The site on threonylcarbamoyl-AMP synthase from Gammaproteobacteria posed a problem of mixed chemistry. Its N-terminal helix and neighbouring C-terminal segments interleave hydrophobic side chains with acids and exposed backbone, so a binder had to cover nonpolar surface without stranding polar groups.

Target sequence: MIYLSSMHVETAVSTLKQGGILAYPTEAVWGLGCDPFNQQAVLKLLALKQRPMAKGLILIAANVEQVEPYLQLLSSQERERVIETWQNSKQPTTWVVPVNPDFPQWVRGEHLSVAIRVSAHPPVQAVCSAFGGAIISTSANITGQPTALTAEQIVTIFADGIDYILPASLGGQKNPSQIRDARTGAVLRPS

Starting nanobody: QVQLQESGGGLVQAGGSLRLSCAASGSNYYILFEGWYRQAPGKEREFVATIFRLGGTKYADSVKGRFTISRDNAKNTVYLQMNSLKPEDTAVYYCAVEVLILTPGDEVDTYWGQGTQVTVSS

Predicted complex (target, then binder):
């Protein structure tokens, strides 16, 4: 097991703040991320994955406070359910939440919604906490190809396209998070 | 394996300058960290400076404004420019490079230079 140091986290944060692409392990798979409000960084990430902007991307965060501003269009009951799930469920859950049209198009894609996840995985928590906000989360693969399971595979797939690889381990989940609709509660993708 | 070749130390009077270099060689690794540490007699090794992959830098408070770290990617070499040197800067300076080993298993290892003496006389 690799032990994540403060210098590793600081390097990851420096990478994010400079518009770089970070590869990092999540609960189940390696992900790619960048600053979601840096348009150039997000477009670079989309190009690296050969992913159309229209499909949108996921935001991942360390805690509810980091994503609370994005929950403004939910009712009190909808918001409570989303927050309770992130705080109390053992099952990682991504919620698709409504957003205003002014929300960055390079994150939401063609949707008037954005997918958001709060992660309990310590490397994700460390990076997002030190960065001070949510980051982009997407699987570490070129569209249509298998997702990386190791840092060595990241280098093989993406070569020089990754600006930093966080030296940490996956969180032991076998499957990606489930995806649910914040307005209806419906499961859009089971885990 | 990674090999590190350090150079540039020596004796200098207070107020003077020195430039340390650290050239890395080898294959099948991904650099996670590169920087400089120092160890004065009777003291623990302490962080001096690091340069991040995209060019950002970090310095120990004791050297800010006087030392500058830089990298020549073509030569795989990191430099530490030390200006306005003080007797308190006297130490053995170590280049440190942490890498992911690019083999199955994602091992992390740290390589240290041999150490370069810097002596600042008053």
């Amino acid at each position: 097991m690799i032990y994540l140091s403060s210098m590793h986290v600081e390097t990851a944060v420096s990478t994010l703040k400079q518009g770089g692409i970070l590869a990092y392990p999540t609960e189940a798979v390696w992900g790619l991320g960048c600053d979601p409000f840096n348009q150039q960084a997000v477009l670079k990430l989309l190009a690296l994955k050969q992913r159309p902007m229209a499909k949108g991307l996921i935001l991942i965060a360390a805690n509810v406070e980091q994503v609370e501003p994005y929950l403004q269009l939910l009712s009190s009951q909808e918001r409570e359910r989303v927050i309770e799930t992130w705080q109390n469920s053992k099952q990682p859950t991504t919620w698709v939440v409504p957003v205003n049209p002014d929300f960055p198009q390079w994150v939401r894609g063609e949707h008037l919604s954005v997918a958001i996840r709060v992660s309990a995985h310590p490397p994700v928590q460390a990076v997002c906490s030190a960065f001070g906000g949510a980051i982009i989360s997407t699987s570490a693969n070129i569209t249509g190809q298998p997702t990386a399971l190791t840092a060595e595979q990241i280098v093989t797939i993406f070569a020089d396209g990754i600006d930093y690889i966080l030296p940490a381990s996956l969180g032991g989940q076998k499957n990606p998070s489930q995806i649910r609709d914040a307005r209806t509660g419906a499961v859009l993708r089971p885990s | 394996q990674v090999q590190l070749q350090e150079s540039g130390g020596g004796l200098v009077q207070a107020g003077g300058s020195l430039r340390l270099s650290c050239a890395a060689s080898g294959s099948n690794y991904y650099i996670l960290f590169e920087g400089w540490y120092r160890q004065a007699p009777g003291k623990e090794r302490e962080f001096v400076a690091t340069i991040f992959r995209l060019g950002g830098t970090k310095y120990a408070d004791s050297v800010k404004g006087r030392f500058t770290i830089s990298r020549d990617n073509a030569k795989n070499t990191v430099y530490l420019q030390m200006n306005s040197l003080k007797p308190e800067d006297t130490a053995v300076y170590y280049c440190a490079v942490e890498v992911l080993i690019l083999t199955p298993g994602d091992e992390v290892d740290t390589y240290w230079g041999q150490g370069t003496q810097v002596t600042v006389s008053s």

Residues are numbered sequentially along each chain, not by an antibody scheme. All structures and binding outcomes were computed, not measured. Each step mutated the parent, the best design up to that point.

## Step 1: Glu98Leu

Glu98Leu in CDR3 made the nanobody far less likely to bind, by the model. The glutamate had rested against target His8 and hydrogen-bonded to it, a bond leucine cannot make. The mutant could not be placed reliably, so that explanation remained an inference.

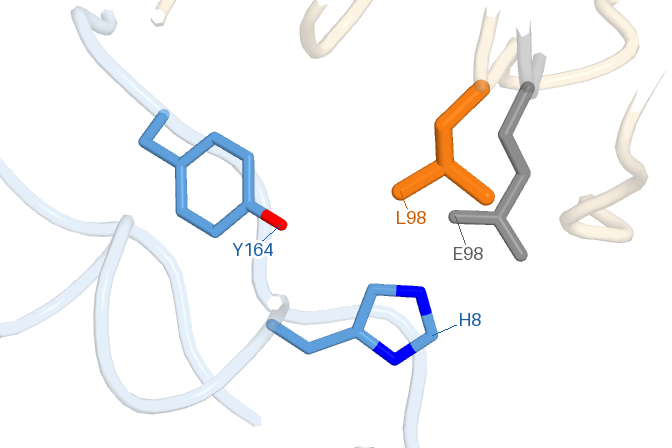
Glu98Leu overlaid on the parent's pose near target His8 and Tyr164, with the old side chain gray, the new one orange and target residues blue. Here and below, any dashes link polar atoms that lie close in one sampled model; the description keeps to bonds found in a majority of the models.

## Step 2: Leu32Ser

With Leu32Ser in CDR1, the model judged binding far less likely. Leucine had lain against target Tyr164 and Pro167. No dependable pose emerged, but serine was probably too small and polar to cover those rings.

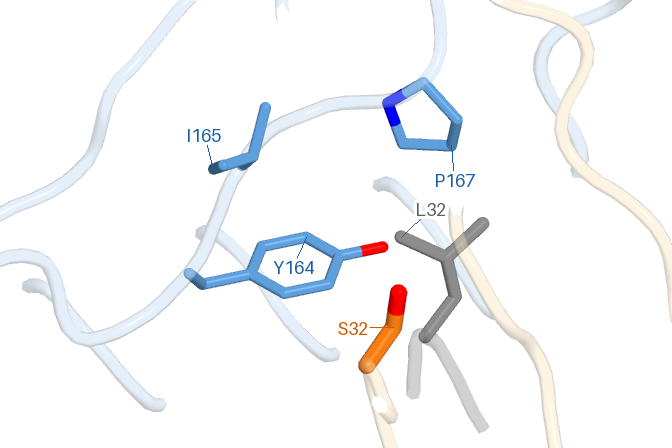
Leu32Ser near target Tyr164, Ile165 and Pro167.

## Step 3: Leu32Phe

Leu32Phe also left the nanobody far less likely to bind in the model, with its placement uncertain. Phenylalanine kept the position hydrophobic, which suggested that the surface by target Tyr164 and Pro167 selected for shape too.

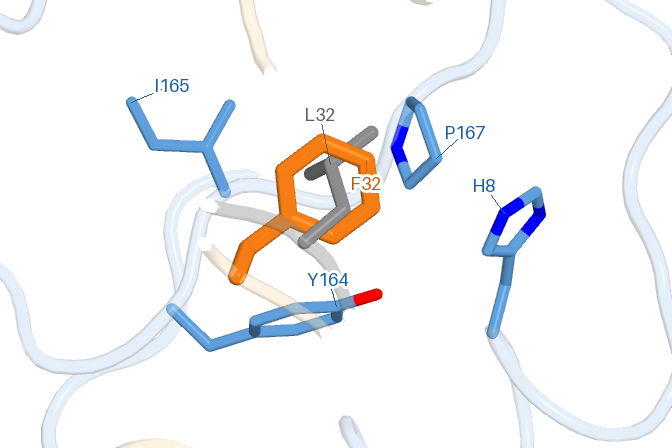
Leu32Phe overlaid on the parent's pose near target Tyr164 and Pro167.

## Step 4: Phe33Tyr

Phe33Tyr in CDR1 sharply lowered the modelled likelihood of binding. The ring still met target Met7, but binder Thr50 lost that methionine and Lys58 stopped packing against target Glu10. The added hydroxyl may have disturbed a tight, nonpolar fit.

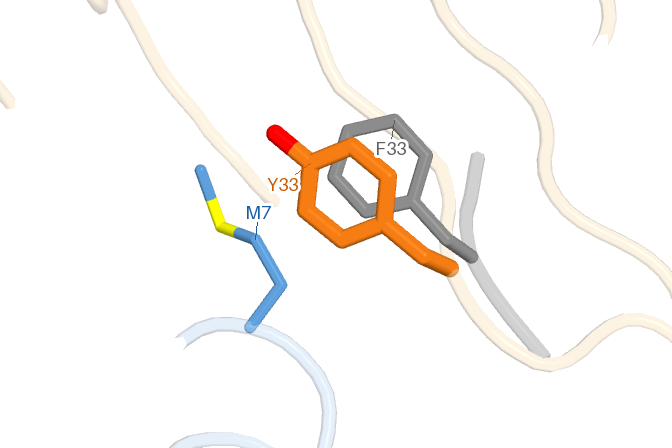
Phe33Tyr beside target Met7.

## Step 5: Leu100Thr and Leu102Glu

Together, Leu100Thr and Leu102Glu in CDR3 made predicted binding far less likely. The leucines had covered target Ala151 and Val155, respectively, and the mutant had no trustworthy pose. Lost hydrophobic cover or a new acid near target Glu152 could have been responsible; the mutations were not tested separately.

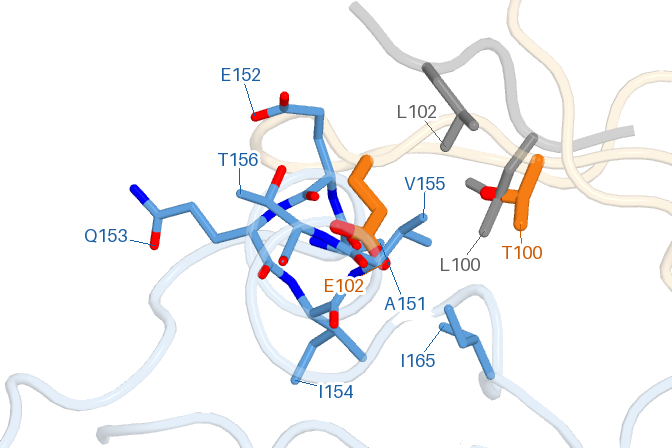
Leu100Thr and Leu102Glu overlaid on the parent's pose near target Ala151, Glu152 and Val155.

## Step 6: Phe33Leu

The Phe33Leu mutant was more likely to bind, by the model. Leucine kept the contact with target Met7 and added Leu4. Framework Tyr37 also gained a contact with target Met1 and hydrogen bonds to the backbone of Ile2 and Leu4. The smaller side chain plausibly let the target's N-terminus settle closer. This mutant became the parent.

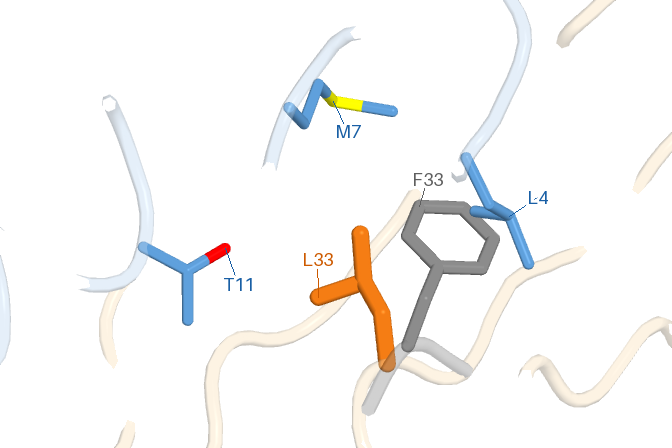
Phe33Leu near target Leu4, Met7 and Thr11.

## Step 7: Leu33Phe and Leu54Asn

Pairing Leu33Phe with Leu54Asn in CDR2 made binding far less likely in the model. Leu33 had touched target Leu4 and Met7, while Leu54 had spanned target Thr15, Gln18 and Asp163. No reliable pose was found. The reversion undid the preceding gain, so asparagine's own cost was unclear.

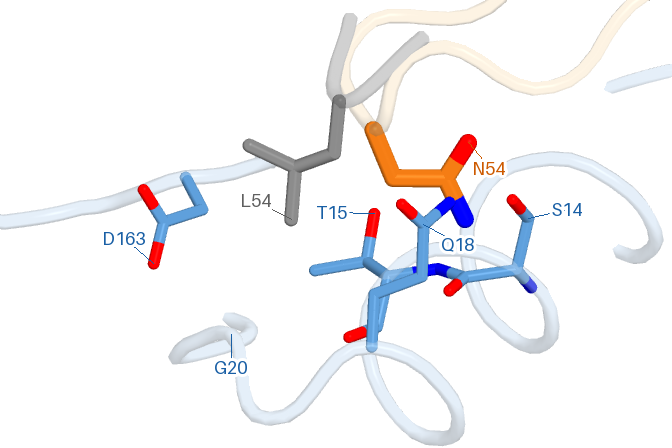
Leu54Asn overlaid on the parent's pose near target Thr15, Gln18 and Asp163.

## Step 8: Leu33Arg

By the model, Leu33Arg left the nanobody far less likely to bind. Its position on the target became uncertain, but a long, charged side chain presumably suited target Leu4 and Met7 poorly.

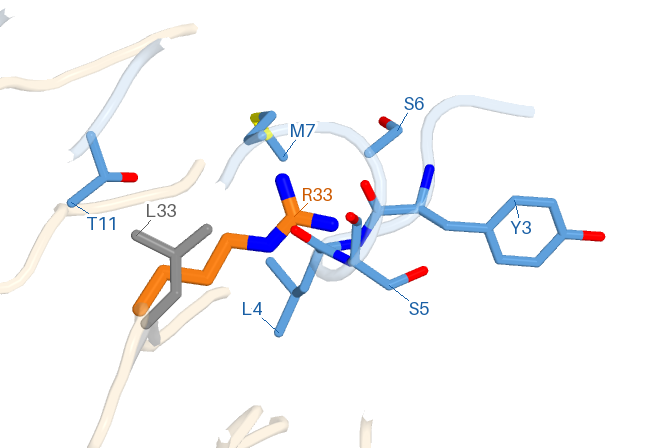
Leu33Arg overlaid on the parent's pose near target Leu4 and Met7.

## Step 9: Tyr30Phe and Gly56Ala

Tyr30Phe in CDR1 with Gly56Ala in CDR2 raised the predicted likelihood of binding. Tyr30 had contacted target Val155 and Ile165, whereas Phe30 lay against Tyr164 and Ile165. Glycine had grazed target Gln18, and alanine brushed Ser14 as well. The backbone of binder Leu54 gained a hydrogen bond to Gln18. Shedding a hydroxyl or stiffening CDR2 might have helped, though neither was isolated. Both mutations were carried forward.

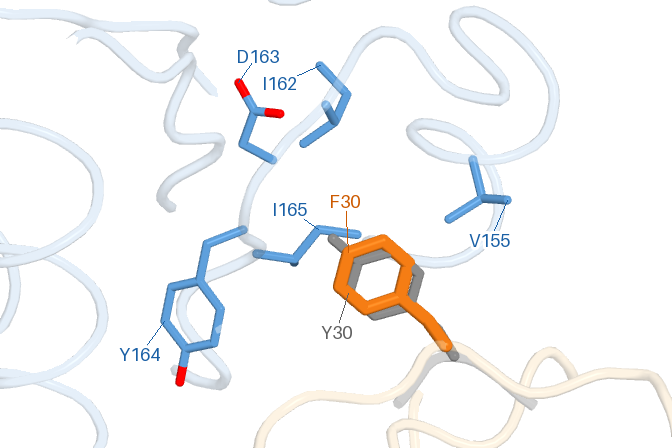
Tyr30Phe near target Val155, Tyr164 and Ile165.

## Step 10: Leu32Met

The model rated Leu32Met far less likely to bind. Methionine still reached target Tyr164 and Pro167, but binder Phe30 traded Tyr164 for Val155, Leu100 lost target Ile165, and the Leu54 hydrogen bond disappeared. Alongside serine and phenylalanine, this suggested that leucine's particular branched shape held its neighbours in place.

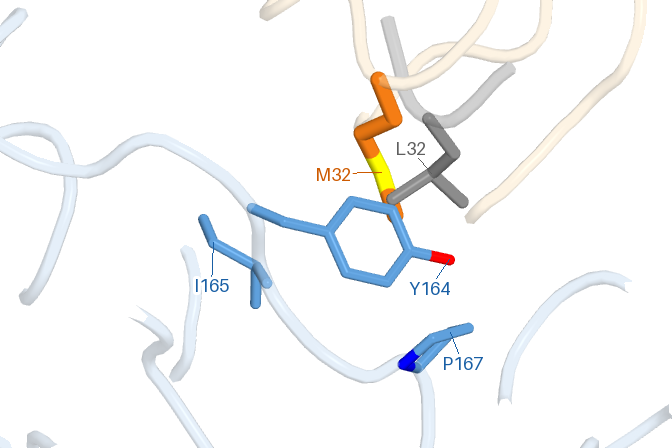
Leu32Met near target Tyr164, Ile165 and Pro167.

## Step 11: Thr103Ile

Thr103Ile in CDR3 made modelled binding less likely. Both side chains only skimmed target Glu152, so local contacts explained little. Elsewhere, binder Leu32, Leu33 and Phe52 gained contacts, but Leu33 lost target Leu4 and Tyr37 lost its hydrogen bonds to the target backbone.

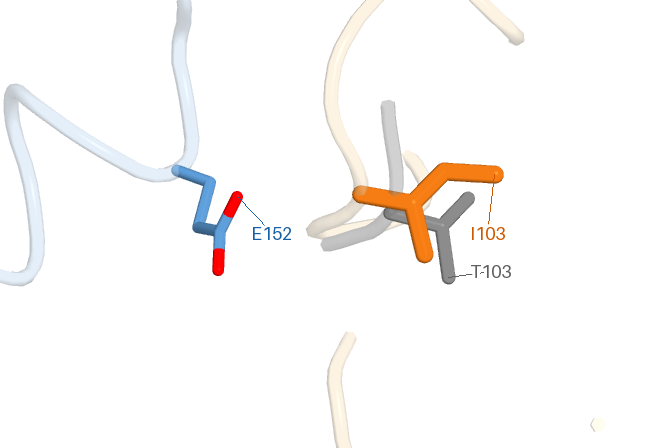
Thr103Ile beside target Glu152.

## Step 12: Phe30Trp

With Phe30Trp, the nanobody was less likely to bind, by the model. Tryptophan added target Val155 and Asp163 to the existing contacts with Tyr164 and Ile165. However, binder Tyr37 lost its hydrogen bonds to target Ile2 and Leu4. The larger ring may have shifted the nanobody at the expense of that anchor.

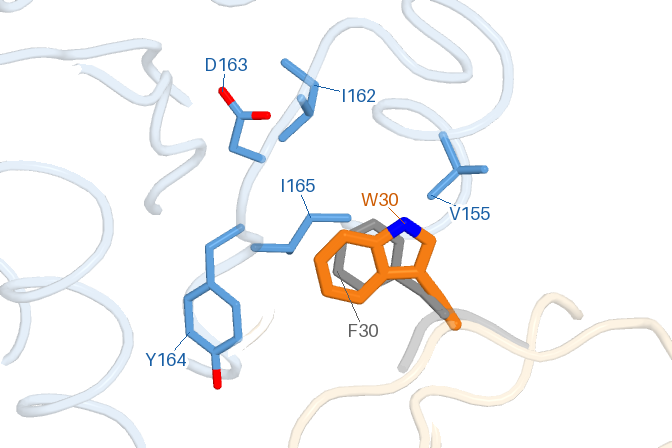
Phe30Trp near target Val155, Asp163, Tyr164 and Ile165.

## Step 13: Asp106Leu

Asp106Leu in CDR3 made binding more likely, by the model. Aspartate had touched target Thr150 and Ala151 and hydrogen-bonded to the backbone of Ala151 and Glu152. Leucine instead settled against target Pro167 and Ala168. Framework Arg45 gained target Met1, while binder Arg53 lost target Tyr164 and Leu100 lost Ala151. New nonpolar packing, and perhaps removal of an acid near Glu152, apparently outweighed the lost bonds. This mutant became the parent.

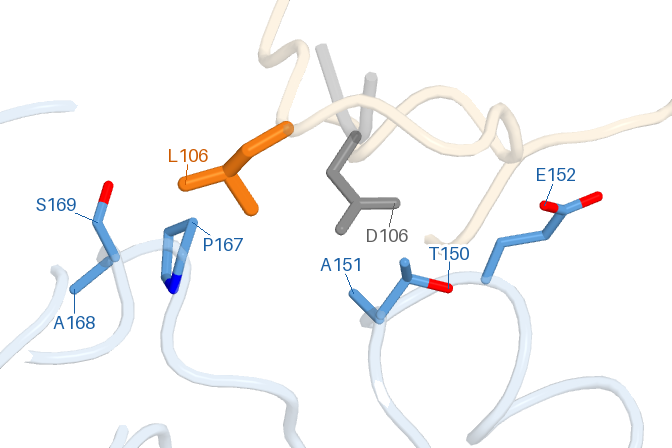
Asp106Leu near target Ala151, Glu152, Pro167 and Ala168.

## Step 14: Phe30Leu

Phe30Leu lowered the computed likelihood of binding. Leucine kept target Ile165 but not Tyr164. Binder Glu98 gained a hydrogen bond, while Arg53 lost its bond to the backbone of target Asp163, and Leu100 and Leu102 each lost a contact. Given the tryptophan result, position 30 seemed to prefer a medium-sized ring.

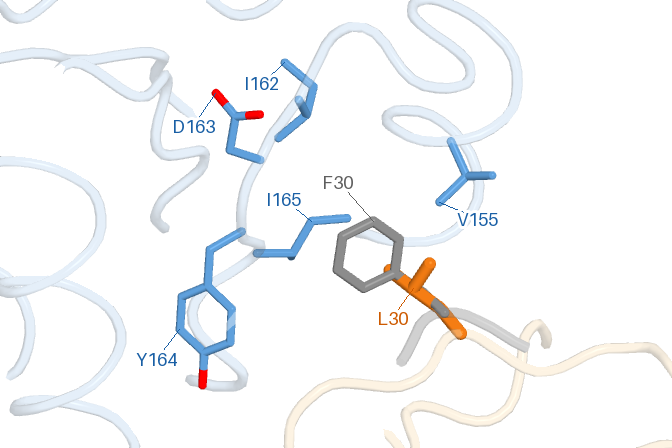
Phe30Leu near target Asp163, Tyr164 and Ile165.

## Step 15: Thr103Tyr

The model found Thr103Tyr less likely to bind. Tyrosine pressed against target Glu152, which threonine had scarcely reached, but binder Leu106 lost target Pro167 and Ala168. As with isoleucine, a larger side chain here seemed to unsettle contacts elsewhere.

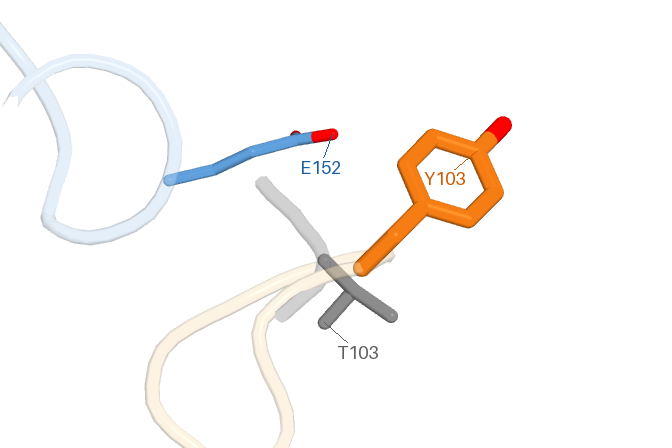
Thr103Tyr beside target Glu152.

## What the target wanted

The best design came from step 13 and carried Tyr30Phe, Phe33Leu, Gly56Ala and Asp106Leu. By the model, it was far more likely to bind than the starting nanobody, and its interface was confidently predicted.

Final nanobody: QVQLQESGGGLVQAGGSLRLSCAASGSNYFILLEGWYRQAPGKEREFVATIFRLGATKYADSVKGRFTISRDNAKNTVYLQMNSLKPEDTAVYYCAVEVLILTPGLEVDTYWGQGTQVTVSS

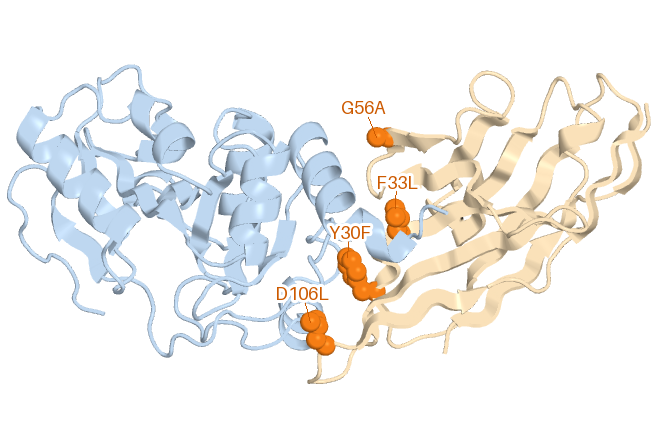
The final complex, with the target pale blue, the binder pale orange and side chains that differ from the start as orange spheres.

The predictions favored closely sized hydrophobic side chains: Leu33 against target Leu4 and Met7, Leu32 against Tyr164 and Pro167, Phe30 against Tyr164 and Ile165, and Leu106 against Pro167 and Ala168. Binder Leu54, Leu100 and Leu102 extended this cover, though none was tested alone.

Among polar contacts, the predictions favored keeping Glu98 paired with target His8. The final model also had Tyr37, Arg53 and Lys58 bonded to the target's N-terminal backbone, Asp163 backbone and Glu10 side chain, respectively.

They disfavored every replacement tried for Leu32, rings or positive charge at 33, tryptophan or leucine at 30, and extra bulk at 103. Added local contact tended not to pay when it loosened the rest of the interface.